# Designing a minibinder against a MIP18 family-like domain-containing protein

The target is a MIP18 family-like domain-containing protein.

Target sequence: MTSEEPTNTTEDSDAQPKELRERPDTQTPEDLARASDVEEYMRDVIDPELGINVVDLGLVYDIWIENGTEAVVNMTLTSPACPLTDVLEDQAEAAVVGNGVATKLTLQWVWMPPWTPAMITEEGREQLRALGFSV

Starting binder sequence: PPRIEALRLRGGRYLFFFYLDPENPYDFAAVIMGSEEEAREAYREKGAERLRREYLEAMRRAR

This is the structural model for those sequences.
Amino acid sequence: MTSEEPTNTTEDSDAQPKELRERPDTQTPEDLARASDVEEYMRDVIDPELGINVVDLGLVYDIWIENGTEAVVNMTLTSPACPLTDVLEDQAEAAVVGNGVATKLTLQWVWMPPWTPAMITEEGREQLRALGFSV
Amino acid sequence: PPRIEALRLRGGRYLFFFYLDPENPYDFAAVIMGSEEEAREAYREKGAERLRREYLEAMRRAR
């Protein structure tokens, strides 16, 4: 029995852009304020690998607003070894939409620039040291 | 030898970063291994450029 590659002919991926959304050229002052609030709520999102919030790990690369109230977040992972994107997506949805800071969240997974531990904030490093990591 | 940094992953393996330029944190190679010795052996055998390429490809697939 030659196992054919399963060809998924379902067109669910065609309902979304094949490329990531790009940050618009301009954001209103209200958009910038809401994006800042989104960042604060993203601190409720905990990386399950390291146990520290994703903002202090430097995993959140960009946040902007579309249509006045809809958040777009570019973020990445610390490692390919255990991709827990569903867990992070659920936490981010609860933190951002569930608390009402945005009406919709689009979480975009990005790989450039590649994440390194150098992106961890000083507060993130202090928390990791408290947990016994050598950072 | 390049500066090395390790992060412990769930499951007991480590993510090792070999920093190739002390002034540029994006100039690195990375590999997942169970020990520092294994990581250094992979670095010697494959070199920085190949390890970096493999790591980035693995990250792309993980999304």
């Amino acid at each position: 029995m030659t196992s054919e590659e399963p060809t998924n002919t379902t067109e669910d991926s065609d309902a979304q852009p094949k490329e990531l959304r790009e940050r618009p050229d301009t954001q209103t002052p209200e958009d910038l304020a809401r994006a800042s609030d989104v960042e604060e709520y993203m601190r409720d999102v905990i990386d399950p690998e390291l146990g520290i919030n994703v903002v202090d790990l430097g995993l959140v690369y960009d946040i902007w607003i579309e249509n006045g109230t809809e958040a777009v977040v570019n973020m990445t992972l610390t490692s390919p070894a255990c991709p827990l994107t569903d867990v992070l997506e659920d936490q981010a949805e609860a933190a951002v939409v569930g608390n009402g800071v945005a009406t919709k969240l689009t979480l975009q997974w990005v790989w450039m620039p590649p994440w390194t531990p150098a992106m961890i904030t000083e507060e993130g490093r202090e928390q990791l040291r408290a947990l016994g990591f050598s950072v | 030898p390049p500066r090395i940094e390790a992060l412990r992953l769930r499951g007991g393996r480590y993510l090792f970063f070999f920093y190739l330029d002390p002034e540029n944190p994006y100039d690195f190679a990375a590999v997942i291994m169970g020990s520092e010795e294994e990581a250094r052996e992979a670095y010697r055998e494959k070199g920085a450029e190949r390890l970096r390429r493999e790591y980035l490809e693995a990250m792309r697939r993980a999304r």

All structures here are computed, and whether a change strengthens or weakens binding is a prediction that no measurement has checked.

## Helix 2 and the binder's loops

The first mutant, Arg44Ser/Met59Arg, is expected to be a weaker binder than the starting design. Arg44, in helix 1, has no stable contact with the target, whereas Met59, in helix 2, rests against target Leu77, Ser79 and Pro80. The mutant cannot be placed reliably on the target. A charge may be poorly tolerated where methionine makes nonpolar contacts, although the two replacements are not separated. The starting design remains the current lead.

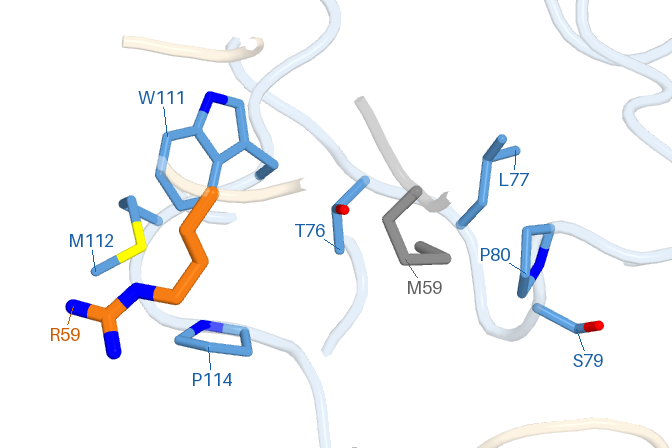
Met59Arg overlaid on the earlier pose, with the old side chain in gray, the new one in orange, and target residues including Leu77, Ser79 and Pro80 in blue. Only one of the repeated predictions is pictured each time, with dashes for its possible hydrogen bonds; the discussion ignores those that don't recur across predictions.

The loop replacement Gly11Asp is expected to give a much stronger binder. Neither residue makes a lasting target contact, and binder Leu15 loses its packing against target Ser79, so the contacts do not explain the gain. Aspartate might restrain a loop that glycine leaves flexible. This mutant becomes the current lead.

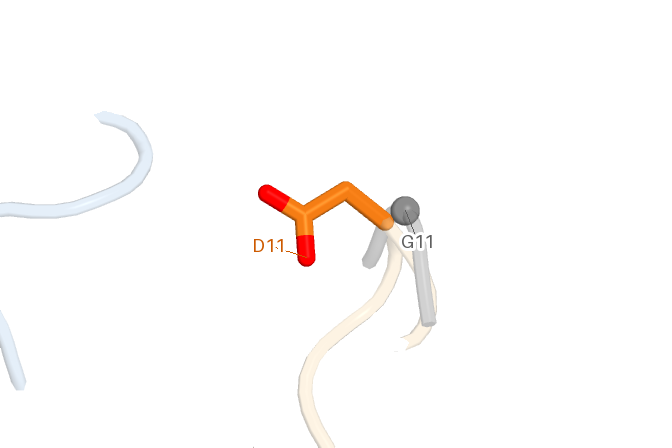
Gly11Asp, with no target residue near enough to be drawn.

With Asn24Asp, in another loop, predicted binding is about the same. The position does not engage the target as either an amide or an acid, which fits its indifference to the added charge. Binder Leu7 picks up a contact with target Leu50 to no evident benefit, and Asn24 stays.

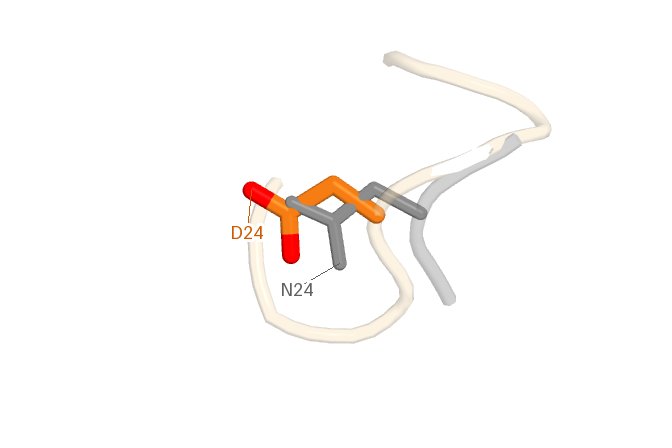
Asn24Asp, with no target residue within drawing range.

## The strands and their neighbors

Leu15Tyr/Arg52Phe is expected to be a much weaker binder than the current lead. On strand 2, Leu15 only grazes target Thr78 and Ser79, while tyrosine packs against both and against target Trp115. In helix 2, phenylalanine settles on target Pro114, which Arg52 hardly reaches.

Contacts also shift elsewhere. Binder Arg8 meets target Phe133, and binder Tyr19 and Tyr55 form hydrogen bonds to target Thr116 and the Trp115 backbone, respectively. However, binder Arg10 loses its backbone hydrogen bond to target Glu49, and binder Ile32 leaves target Pro80 and Ala81. The new rings may gain their contacts at the expense of more valuable ones. Neither is kept.

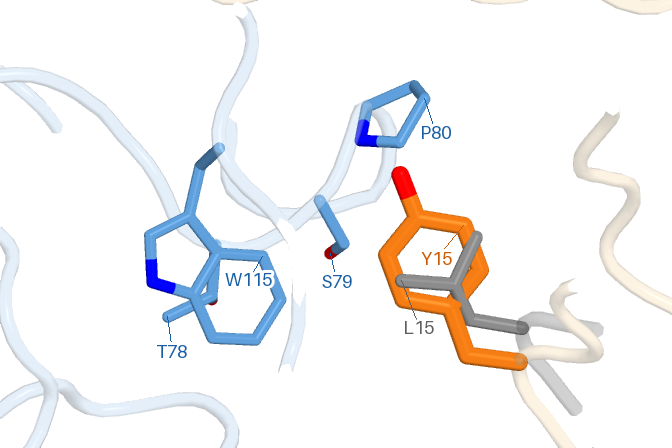
Leu15Tyr beside target Thr78, Ser79, Pro80 and Trp115.

On strand 3, Phe28Ile gives what is expected to be a weaker binder. Phenylalanine spans target Pro114 and Thr116, but the shorter isoleucine reaches only Thr116, and binder Ala62 also parts from target Pro83. Reduced packing plausibly accounts for the decline in this background, and the current lead is unchanged.

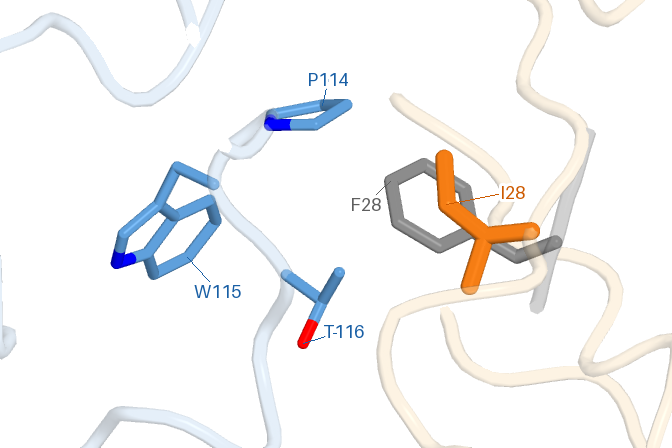
Phe28Ile with target Pro114, Trp115 and Thr116.

A much weaker binder is expected from Glu5Val/Phe17Ile. In the current lead, Glu5 on strand 1 touches target Pro117, and Phe17 on strand 2 lies across target Trp115, Thr116 and Pro117. No dependable bound arrangement emerges for the mutant, which is set aside. Isoleucine probably cannot cover the same surface as an aromatic ring, but either replacement could contribute.

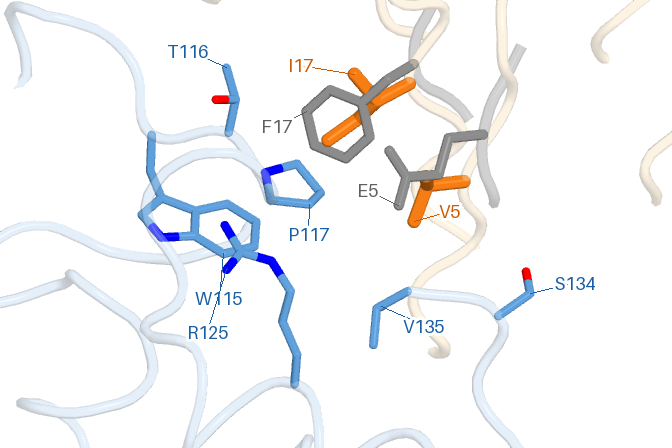
Glu5Val/Phe17Ile near target Trp115, Thr116, Pro117 and Arg125.

Phe28Ser is expected to make the design a weaker binder. The small, polar serine gives up target Pro114 and only brushes Thr116, while binder Leu56 also loses hold of that proline. New contacts from binder Leu15 to target Ser79 and from binder Met59 to target Trp111 apparently fail to compensate. The current lead retains phenylalanine.

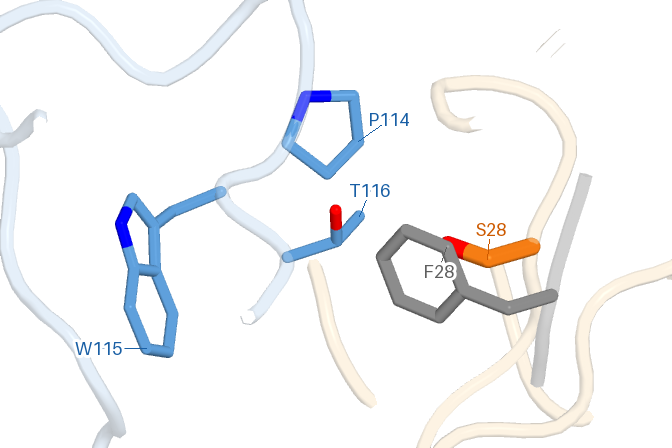
Phe28Ser with target Pro114, Trp115 and Thr116.

The mutant Glu5Gln/Tyr43Phe is expected to be a stronger binder. Glutamine preserves the contact with target Pro117 while removing a negative charge. Position 43, in helix 1, has no persistent target contact with or without its hydroxyl. Elsewhere, binder Leu56 gains packing against target Met112, which may help, but neither replacement can be credited alone. Both pass into the current lead, joining Asp11.

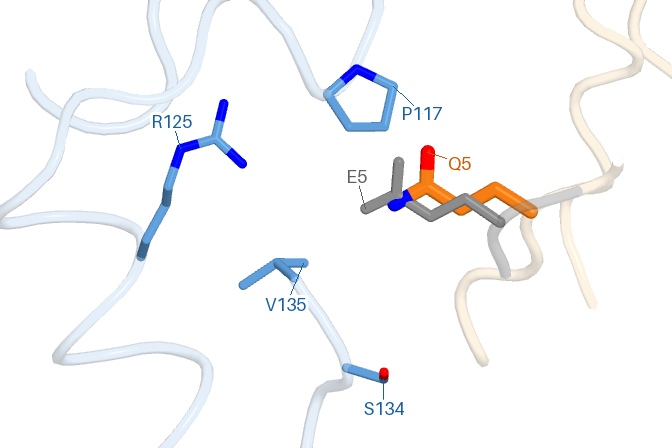
Glu5Gln among target Pro117, Arg125, Ser134 and Val135.

## Helix and sheet around target Thr78 and Pro80

Tyr55Gln/Ala62Val, both in helix 2, is expected to yield a much weaker binder. In the current lead, Tyr55 and Ala62 both lie against target Pro80, and Tyr55 also forms a hydrogen bond to the backbone of target Thr78. The mutant's position on the target is uncertain. Losing the ring may remove a good partner for proline, or the branched valine may crowd it. The pair is dropped.

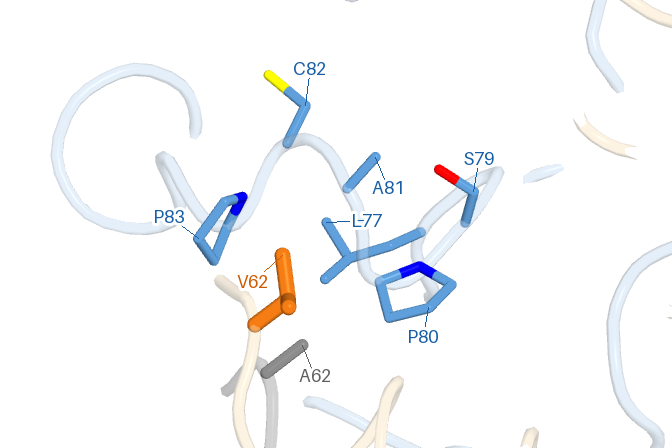
Ala62Val overlaid on the earlier pose, near target Pro80, Ala81 and Pro83.

For Leu15Asn/Phe28Ile, the expectation is a stronger binder. Where leucine only skims target Thr78 and Ser79, asparagine forms a hydrogen bond to the Thr78 backbone. Ile28 again keeps target Thr116 and loses Pro114, and binder Met59 gains target Trp111.

Because Phe28Ile alone is unfavorable in an earlier background, the new hydrogen bond is an attractive explanation: a short amide can satisfy a backbone polar group that leucine cannot. Asn15 is not tested alone, however, and the effect of Ile28 may depend on its surroundings. The current lead takes on both replacements.

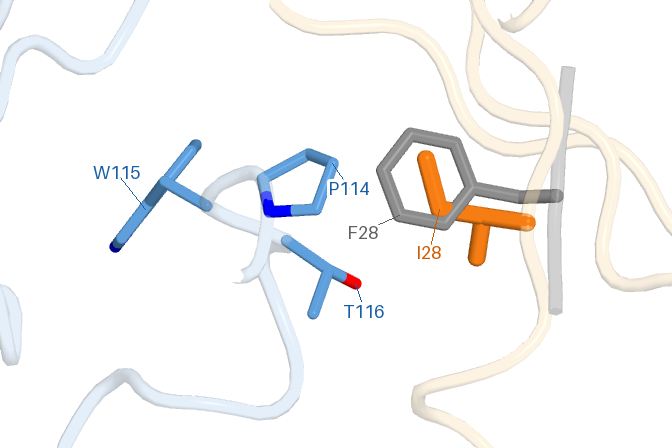
Phe28Ile in the double mutant, beside target Pro114, Trp115 and Thr116.

Met33Arg, on strand 3, is expected to be a much weaker binder. Met33 has no regular contact with the target, yet the mutant yields no convincing complex and is discarded. Direct contacts offer no explanation; perhaps the charge disturbs the binder's own fold.

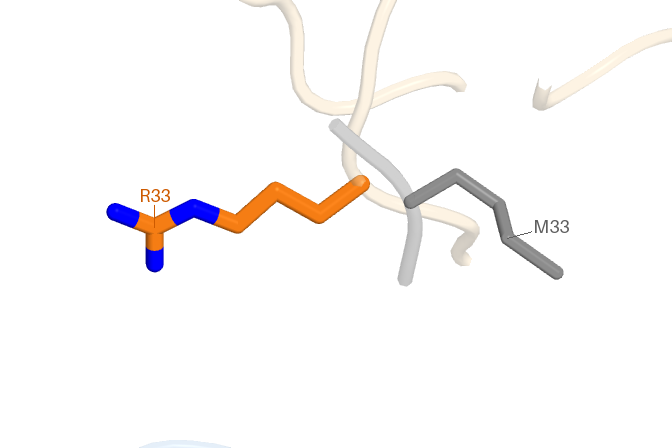
Met33Arg overlaid on the earlier pose, with no target residue close enough to show.

## Contacts along helix 2 and beyond it

Combining Tyr26Lys/Met59Lys is expected to produce a much weaker binder. The loop residue Tyr26 normally leans on target Met119, and Met59 now contacts target Leu77, Ser79, Pro80 and Trp111. With lysine at both positions, no trustworthy placement is found, and the current lead stands. The result is consistent with charge being unwelcome at position 59, though the loss of tyrosine may matter too.

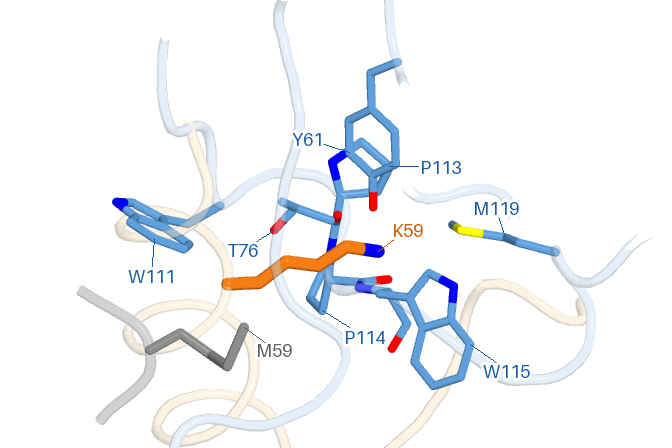
Met59Lys overlaid on the earlier pose, with target residues including Trp111, Pro114 and Trp115.

Leu56Tyr/Met59Leu is also expected to be a much weaker binder. Leu56 contacts target Trp111 and Met112, whereas tyrosine contacts Met112 and Pro114. At position 59, leucine keeps target Pro80 and Trp111 but trades Leu77 and Ser79 for Met112 and Pro114. This redistribution suggests that helix 2 needs particular side-chain shapes as well as hydrophobicity. Neither replacement is adopted.

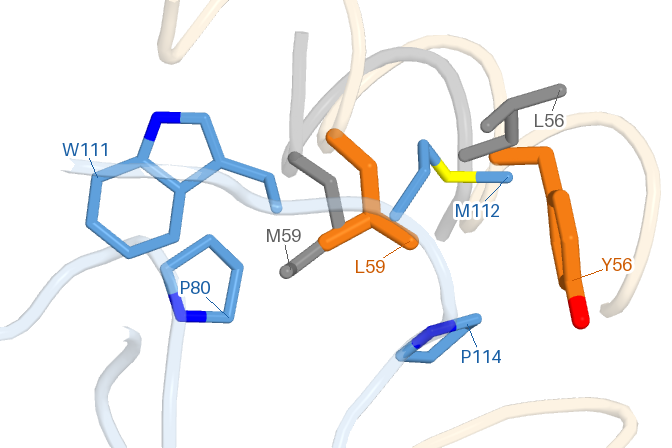
Leu56Tyr/Met59Leu with the old binder overlaid on the new pose, beside target Pro80, Trp111, Met112 and Pro114.

With Arg10Asn/Ile32Leu, the design is expected to become a much weaker binder. The loop residue Arg10 lies against target Glu49 and makes a backbone hydrogen bond to it, while Ile32 on strand 3 covers target Pro80 and Ala81. The mutant has no well-defined binding mode and is not retained. Removing a positive charge near glutamate, altering the branching near proline, or both could be responsible.

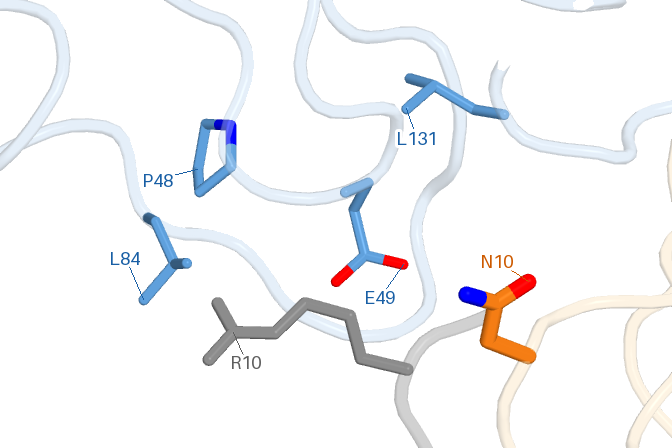
Arg10Asn overlaid on the earlier pose, near target Pro48, Glu49, Leu84 and Leu131.

In helix 2, Ala58Leu/Ala62Arg is expected to give a much weaker binder. Both alanines touch target Pro80, as do their successors, and Arg62 adds a hydrogen bond to that proline's backbone and a contact with target Trp111. Meanwhile, binder Leu56 and Arg60 both lose that tryptophan. The larger side chains may prevent the helix from seating as before, and the current lead keeps its alanines.

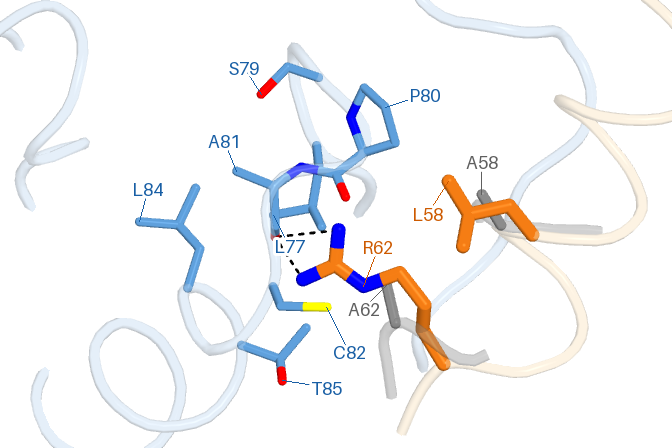
Ala58Leu/Ala62Arg with the old binder overlaid on the new pose, around target Ser79, Pro80 and Ala81.

From the single replacement Ala58Glu, a much weaker binder is expected. Alanine's methyl group sits against target Pro80, and with glutamate in its place the complex can no longer be modelled with confidence. Size, charge or both probably conflict with this nonpolar contact, and alanine stays.

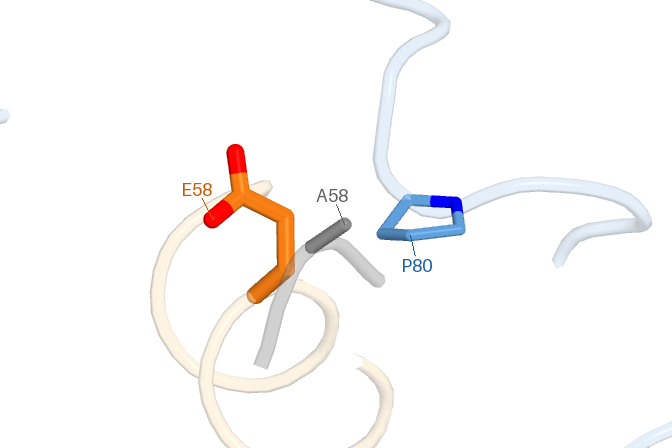
Ala58Glu beside target Pro80.

## Strand 1 at target Pro117

Gln5Val is expected to be a weaker binder than the current lead. Both side chains touch target Pro117, so the contacts leave the difference unexplained. A longer, polar side chain may suit this site better than a short, branched one. Glutamine is retained.

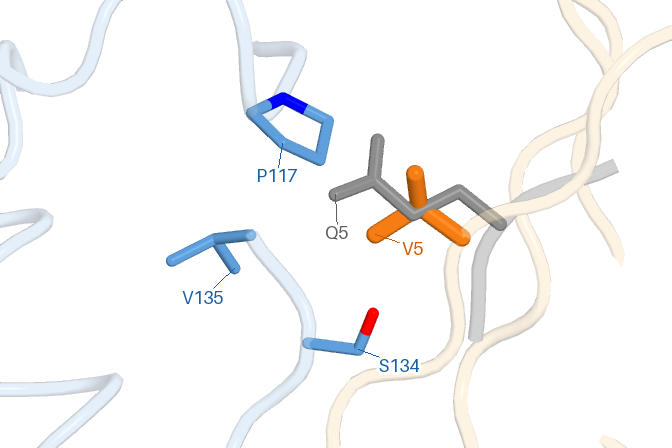
Gln5Val near target Pro117, Ser134 and Val135.

## The whole interface

The best design carries Glu5Gln/Gly11Asp/Leu15Asn/Phe28Ile/Tyr43Phe. It is expected to be a much stronger binder than the starting design, and its interface is predicted with confidence.

Final sequence: PPRIQALRLRDGRYNFFFYLDPENPYDIAAVIMGSEEEAREAFREKGAERLRREYLEAMRRAR

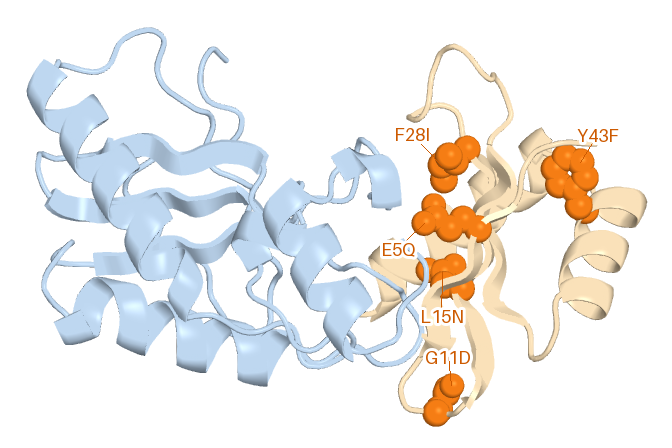
The final complex, with the target in pale blue, the binder in pale orange, and side chains that differ from the start as orange spheres.

The predictions favor a binder that fits closely around target Pro80 and along the target segment from Trp111 to Pro117. Binder Ile32, Tyr55, Ala58, Met59 and Ala62 surround the first site, where small side chains appear best at 58 and 62 and flexible, uncharged methionine at 59. Along the second, binder Leu56, Met59 and Arg60 meet target Trp111, while binder Leu7 and the aromatic Phe17 cover target Trp115 and Pro117. Position 28 appears to prefer a hydrophobic side chain against target Thr116, with isoleucine favored only in the company of Asn15.

The favored polar contacts join binder Asn15 to the target Thr78 backbone, binder Arg10 to target Glu49, and binder Arg8 to the backbone of target Leu131 and Gly132. The predictions also prefer glutamine to valine at position 5, and favor Asp11 and Met33 despite their lack of direct contacts. They argue against charge at 58 or 59, extra bulk around target Pro80, and large side chains that gain contacts while displacing existing ones, although much of that evidence comes from paired replacements.